How can a small protein grip a surface where charged side chains, which are at home in water, lie among aromatic and other nonpolar ones? That is the problem posed by this site of helices and loops on a HEPN domain-containing protein from Cytophagales. The binder is an 85-residue minibinder. All structures and outcomes here are computed, not measured, and may not reflect real binding.

Target sequence: MYDQKVNTTFDQADELFRIAQEELCKPEEDVVPYMVCRNAFKSVNKYLTAFLLKHGMDIHASMSLEVLLDACRQIDPAFNELNLNLLYSTGEKEDVWMDMGTVNEYIALAKQTRQMVGQEE

Starting binder, the first reference: GRELLREVERAIERSGSDPERFSVRAILRFGIALILDRLDAIDDPREQVAVVDRFGAELIEAYGEEAFRREFRELAALRDRARAQ

Computed backbone of the complex, before any changes:
């Protein structure tokens, strides 16, 4: 049954990522860059959570993205290639409204994370 | 109050953009996202309800209940449960 929890978590990550990508497809006046970054960030969190659950780890709500990535790296050194430093400050700064360069980087990192987590399945 | 909507406006202005360039729908969705972020930080159901009641009401007052319900049914449902108490 832990396989079902892993799959559910991965599907939740995919939904968040899809929502982020769909936001970018809207007419310019309808795009909310904050929503893209928010959903992309949450998708990365859920992808790493799914990976850790697949490997039998207990995940606590208090675990930061940095802690999750460190745990992933202990299991699979390939995660050393994933640099999530940009995402660590999400929500911690005054820049609630992000520029499009940052938005695209968030999307690229979410895509990279998905590829790393999903390639074994 | 107008605390949430002023927060949205300030964020847009800090980014160097004119709030008037964004559709009503985009502004509403931004406000909804800020409410959701606050709920993510809260474990206490009573506090979650208070946040939903207060800030959801700001959006409904500004843009109407129909628009609010259309953009996020889950948040509207949480608000309905809070008010039924």
């Amino acid at each position: 049954m832990y396989d079902q929890k892993v799959n559910t978590t991965f599907d939740q990550a995919d939904e968040l990522f899809r929502i982020a990508q769909e936001e970018l497809c809207k007419p310019e006046e309808d795009v909310v860059p904050y929503m893209v970054c928010r959903n992309a960030f949450k998708s990365v969190n859920k992808y790493l959570t799914a990976f850790l659950l697949k490997h039998g780890m207990d995940i606590h709500a208090s675990m930061s993205l940095e802690v999750l990535l460190d745990a992933c790296r202990q299991i699979d050194p390939a995660f050393n290639e994933l640099n999530l430093n940009l995402l660590y400050s999400t929500g911690e700064k005054e820049d609630v409204w992000m520029d499009m360069g940052t938005v695209n980087e968030y999307i690229a990192l979410a895509k990279q994370t998905r590829q790393m987590v999903g390639q074994e399945e | 109050g107008r605390e949430l909507l002023r927060e949205v406006e300030r964020a847009i202005e800090r980014s160097g953009s004119d709030p008037e360039r964004f559709s009503v729908r985009a502004i509403l969705r931004f406000g909804i996202a800020l409410i959701l972020d606050r709920l993510d930080a809260i474990d206490d159901p009573r506090e979650q309800v208070a946040v939903v009641d207060r800030f959801g009401a700001e959006l409904i007052e500004a843009y109407g209940e129909e628009a609010f319900r259309r953009e996020f049914r889950e948040l509207a449902a949480l608000r309905d449960r809070a008010r039924a108490q």

## Variant 1

Problem: Should the binder with R14→N, S23→Q, F30→R and D37→Q bind worse than the reference?

Solution: Yes, it is predicted to bind far worse. In the reference, binder S23 hydrogen-bonds to target E29 and D30, F30 rests against target V32, Y34 and W97, and D37 forms a salt bridge with target R38. Putting a charge on that nonpolar patch and neutralizing the aspartate could both hurt, but the variant has no reliable pose to inspect.

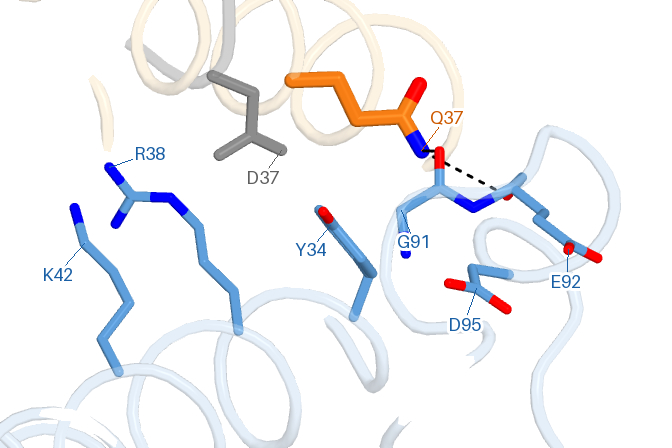
D37→Q near target Y34, R38 and K42, with the old side chain gray, the new one orange and target residues blue. The close-ups each come from a single predicted structure, whose polar contacts are dashed; the text follows the consensus of the predictions, so the two can differ.

## Variant 2

Problem: Can S17→V and Q48→H be regarded as beneficial for binding?

Solution: Yes, they are predicted to help, and this variant becomes the reference. Binder S17, in a loop, only grazes target W97, and neither V17 nor position 48 in helix 3 holds a steady contact. Elsewhere, binder F22 gains target V31 and V32, F30 trades target W97 for M35, and I12 and R21 lose their partners. These contacts do not clearly explain the gain.

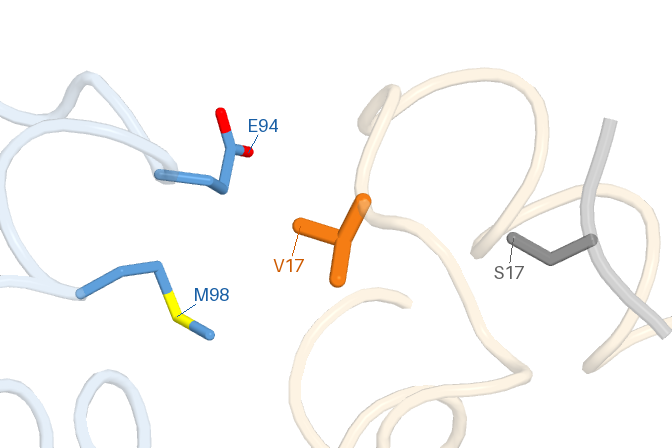
S17→V with target E94 and M98.

## Variant 3

Problem: Do A26→S, F30→M and R73→L make a better or a worse binder?

Solution: A much worse one, by prediction, with no dependable pose. In the reference, binder A26 touches target D30 and F30 lies against target Y34 and M35, while R73 in helix 4 pairs with target E15 and E22. Leucine cannot form those salt bridges and methionine has no ring, so either loss may matter.

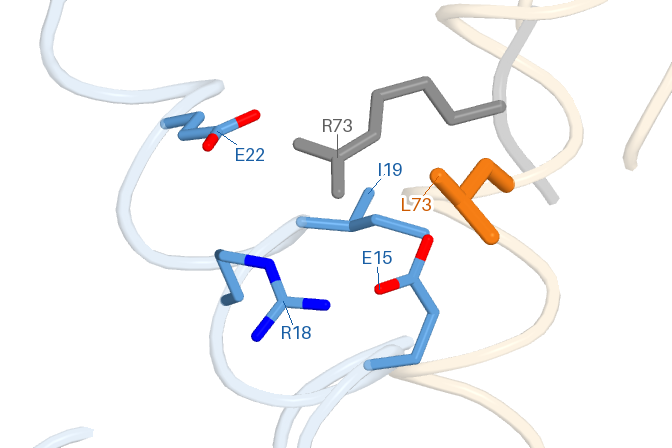
R73→L with target E15, R18, I19 and E22.

## Variant 4

Problem: Should S23→P, L34→E and D37→E weaken binding?

Solution: Yes, the expected loss is large, and the binder's placement becomes uncertain. Proline has neither the backbone NH nor the hydroxyl of binder S23, which bonds to target E29 and D30. L34→E puts an acid where helix 2 meets target E94, inviting repulsion. D37→E keeps the charge that pairs with target R38 and K42 but lengthens its reach.

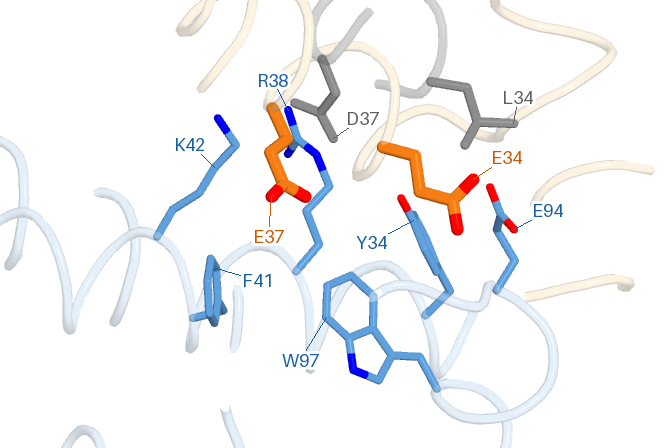
D37→E and L34→E with target Y34, R38, K42 and E94.

## Variant 5

Problem: Are S23→Y, A33→E, L34→W and R73→E good for engaging the target?

Solution: No, they are computed to be very detrimental, leaving no trustworthy pose. R73→E reverses a charge facing target E15 and E22, probably turning attraction into repulsion. The others add bulk where binder S23 meets target E29, A33 meets target M35 and R38, and L34 meets target E94.

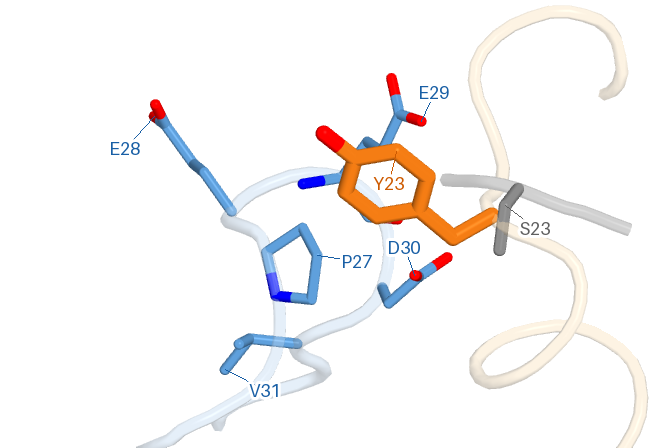
S23→Y with target E28, E29 and D30.

## Variant 6

Problem: Is the binder better or worse with S15→G and A33→Y?

Solution: Worse, according to the prediction. Binder A33 in helix 2 sits against target M35 and R38, whereas Y33 lies on target Y34 and M35. Binder D37 gains a hydrogen bond to target Y34, but F22 and F30 lose nonpolar contacts, suggesting that the large ring disturbs the fit. Binder position 15 only brushes target E94 either way, though glycine may loosen helix 1.

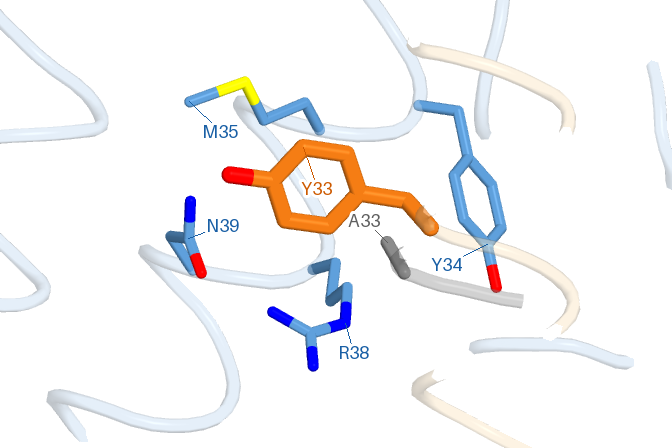
A33→Y with target Y34, M35 and R38.

## Variant 7

Problem: Would S23→N, R29→K, F30→R and A33→L bind less well than the reference?

Solution: Yes, modelled binding is far poorer, and no clear pose emerges. Binder R29 forms a salt bridge with target E23 and bonds to the backbone of target D30. Lysine keeps the charge but has fewer ways to donate hydrogen bonds. The variant also gives up the ring facing target Y34 and enlarges two small contact residues, so the cause cannot be isolated.

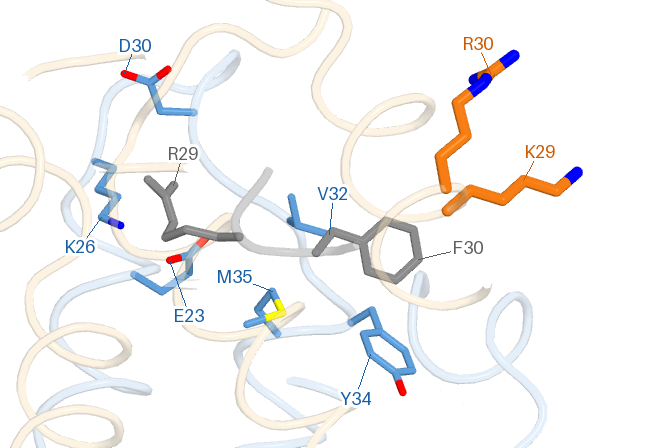
F30→R and R29→K with target E23, D30, Y34 and M35.

## Variant 8

Problem: Do F30→I and E74→M benefit the interaction?

Solution: No, they are predicted to harm it greatly, and the pose is unresolved. Branched isoleucine may fit target Y34 and M35 less well than the flat ring of binder F30. Methionine also removes the salt bridge from binder E74, in helix 4, to target R38.

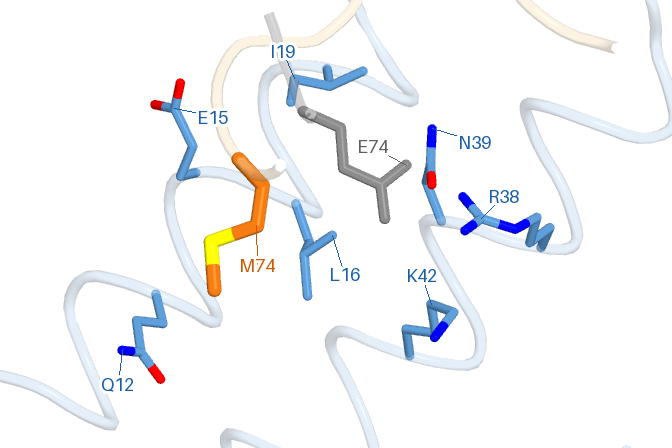
E74→M with target I19, R38 and K42.

## Variant 9

Problem: Do A33→G, E74→D and R81→F improve or worsen the binder?

Solution: They worsen predicted binding sharply, with no credible placement. Glycine removes the methyl group touching target M35 and R38 and may destabilize helix 2. Aspartate shortens the acid that reaches target R38, and phenylalanine replaces an arginine lying against polar target Q12. Any of these could contribute.

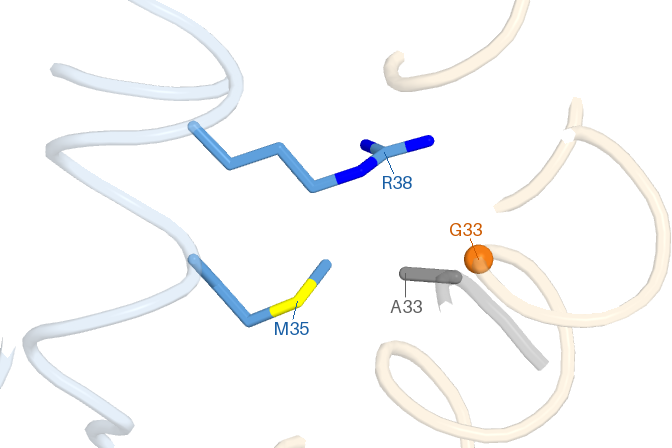
A33→G with target M35 and R38.

## Variant 10

Problem: Should G1→D, I12→L, F22→Y and L78→E bind worse than the reference?

Solution: No, this variant is expected to bind better, and it becomes the reference. The pose shifts. Binder L12 in helix 1 reaches target W97, where I12 has no steady contact, and the loop ring at 22 moves from target V31 and V32 to E29 and W97. Binder S15 also meets that tryptophan, R14 pairs with target E94, and E78 touches target I19, while D1 has no lasting partner. Enclosing the tryptophan plausibly outweighs some lost helix 2 contacts, though no single mutation can be credited.

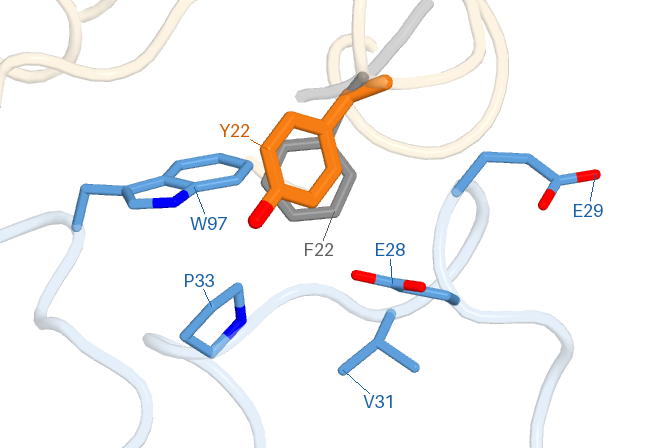
F22→Y with target E29, V31, P33 and W97.

## Variant 11

Problem: Can R21→F, Y22→A and A82→E be counted as helpful?

Solution: No, they are computed to be highly damaging, and the pose is unreliable. The binder loop loses both the charge that pairs with target E28 and the ring that covers target E29 and W97. In helix 4, an acid replaces the alanine against target L16, probably a poor match for a nonpolar neighbor.

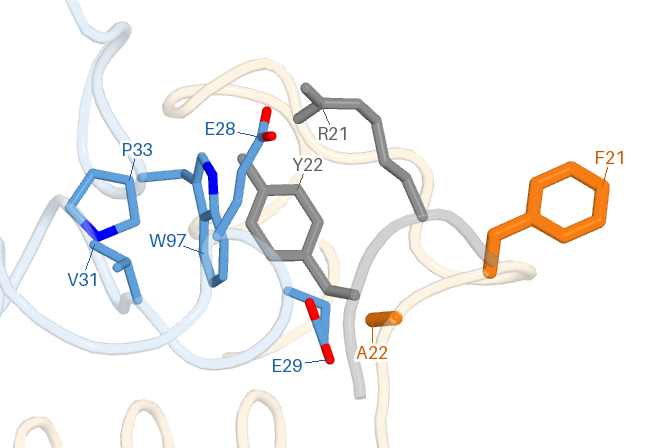
Y22→A and R21→F with target E28, E29 and W97.

## Variant 12

Problem: Do L34→R, F55→H and E74→R give a stronger or a weaker binder?

Solution: A far weaker one is predicted, without a settled pose. Binder L34 leans on target Y34, a contact that may suit a charged arginine poorly. Binder F55 and E74 have no steady target partner in this reference, so they might act through the binder's own fold.

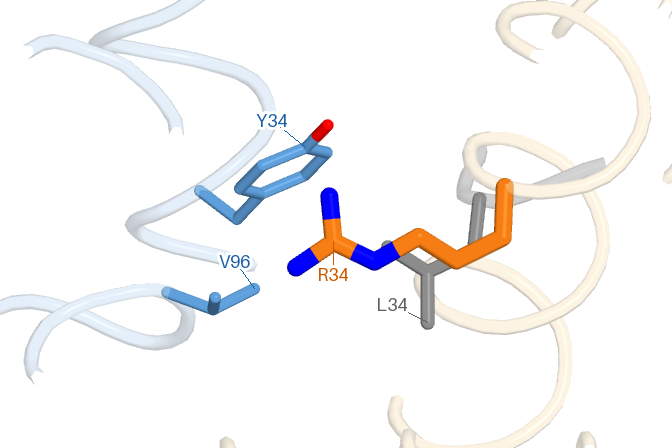
L34→R with target Y34 and V96.

## Variant 13

Problem: Should L12→K, Y22→R and R83→K reduce binding?

Solution: Yes, predicted binding is worse than the reference. Binder positions 12 and 22 both let go of target W97, as does V17. Binder R22 instead bonds to the backbone of target E28 and V31, R14 gains a salt bridge with target D95, and K83 keeps the backbone bond to target Q12. The new polar contacts apparently fail to repay the lost tryptophan packing.

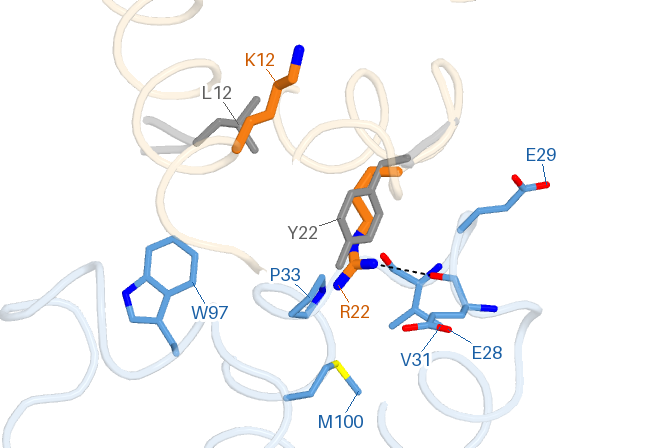
Y22→R and L12→K with target E28, V31, P33 and W97.

## Variant 14

Problem: Are F30→Y, D40→E and R81→S beneficial for engaging the target?

Solution: Yes, a benefit is predicted, and all three pass into the reference. Binder Y30 keeps a ring against target V32, Y34 and W97, though not V96. E40 in helix 2 switches its salt bridge from target K42 to R38. Binder S81 hydrogen-bonds to target E15 in place of a salt bridge, and may relieve repulsion from target R18. Binder Y22 also gains target P33, while R14, R29 and L34 give up contacts. Which mutation drives the gain is unclear.

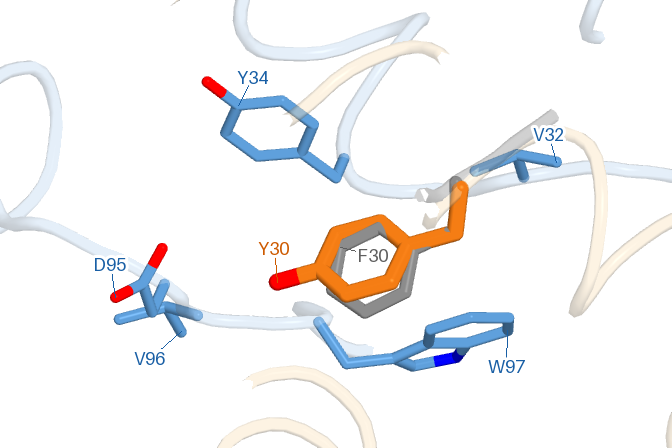
F30→Y with target V32, Y34, V96 and W97.

## Variant 15

Problem: Is binding better or worse after D1→N, Y22→Q, Y30→F and E40→G?

Solution: Much worse, as modelled, with no convincing pose. Glutamine removes the tyrosine that lies on target E29, P33 and W97 and hydrogen-bonds to the last, while glycine deletes a salt bridge to target R38. Phenylalanine serves at binder position 30 in earlier references, so that reversal seems a less likely cause.

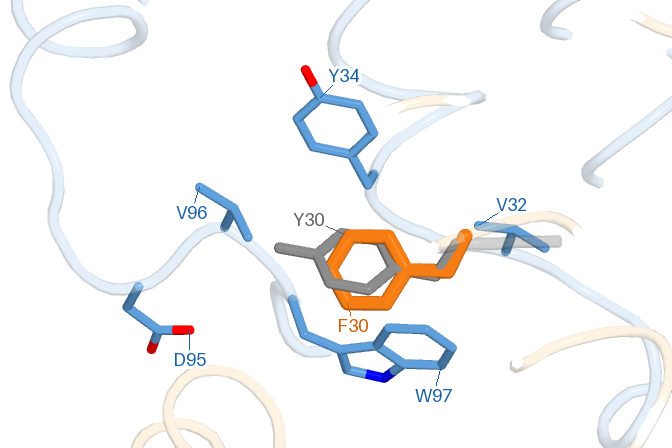
Y30→F with target V32, Y34 and W97.

## Variant 16

Problem: Should L34→R and R69→G bind worse than the reference?

Solution: Yes, far worse by prediction, and the binder cannot be placed reliably. Binder L34 only skims target D95 here, and R69 has no steady target contact, so the contacts do not explain the drop. A new charge in helix 2 or a glycine in helix 4 may upset the fold.

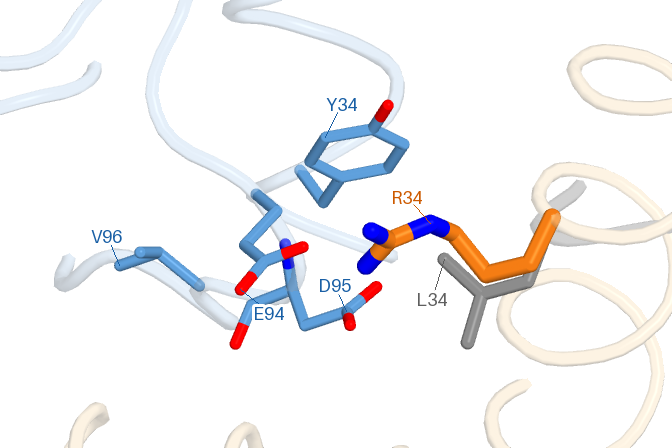
L34→R with target Y34, E94 and D95.

## What the target asks for

The best design is variant 14, predicted to bind far better than the start and with a confidently modelled interface. It carries G1→D, I12→L, S17→V, F22→Y, F30→Y, D40→E, Q48→H, L78→E and R81→S.

Final sequence: DRELLREVERALERSGVDPERYSVRAILRYGIALILDRLEAIDDPREHVAVVDRFGAELIEAYGEEAFRREFRELAAERDSARAQ

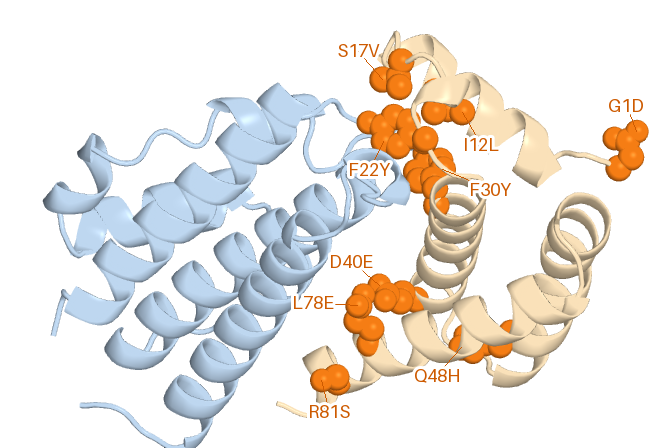
The final complex, with the target pale blue, the binder pale orange and side chains that differ from the start as orange spheres.

Every variant combines mutations, so preferences at single positions are inferences. The predictions favor surrounding target W97 with binder L12, S15, V17 and Y22, and placing an aromatic ring at binder position 30 against target V32, Y34 and W97. Nearby, they favor a small alanine at binder position 33 and leucine at 34.

Around this core, they favor matched polar groups: binder S23 bonded to target E29 and D30, arginines at 21 and 29 facing target E28 and E23, and acids at 37 and 40 facing target R38. Helix 4 extends the interface, with binder S81 on target E15 and A82 on target L16.

The predictions disfavor designs that remove the binder's ring at 22 or 30, replace S23, A33 or D37, put a charge at 12 or 34, or introduce glycine into a helix.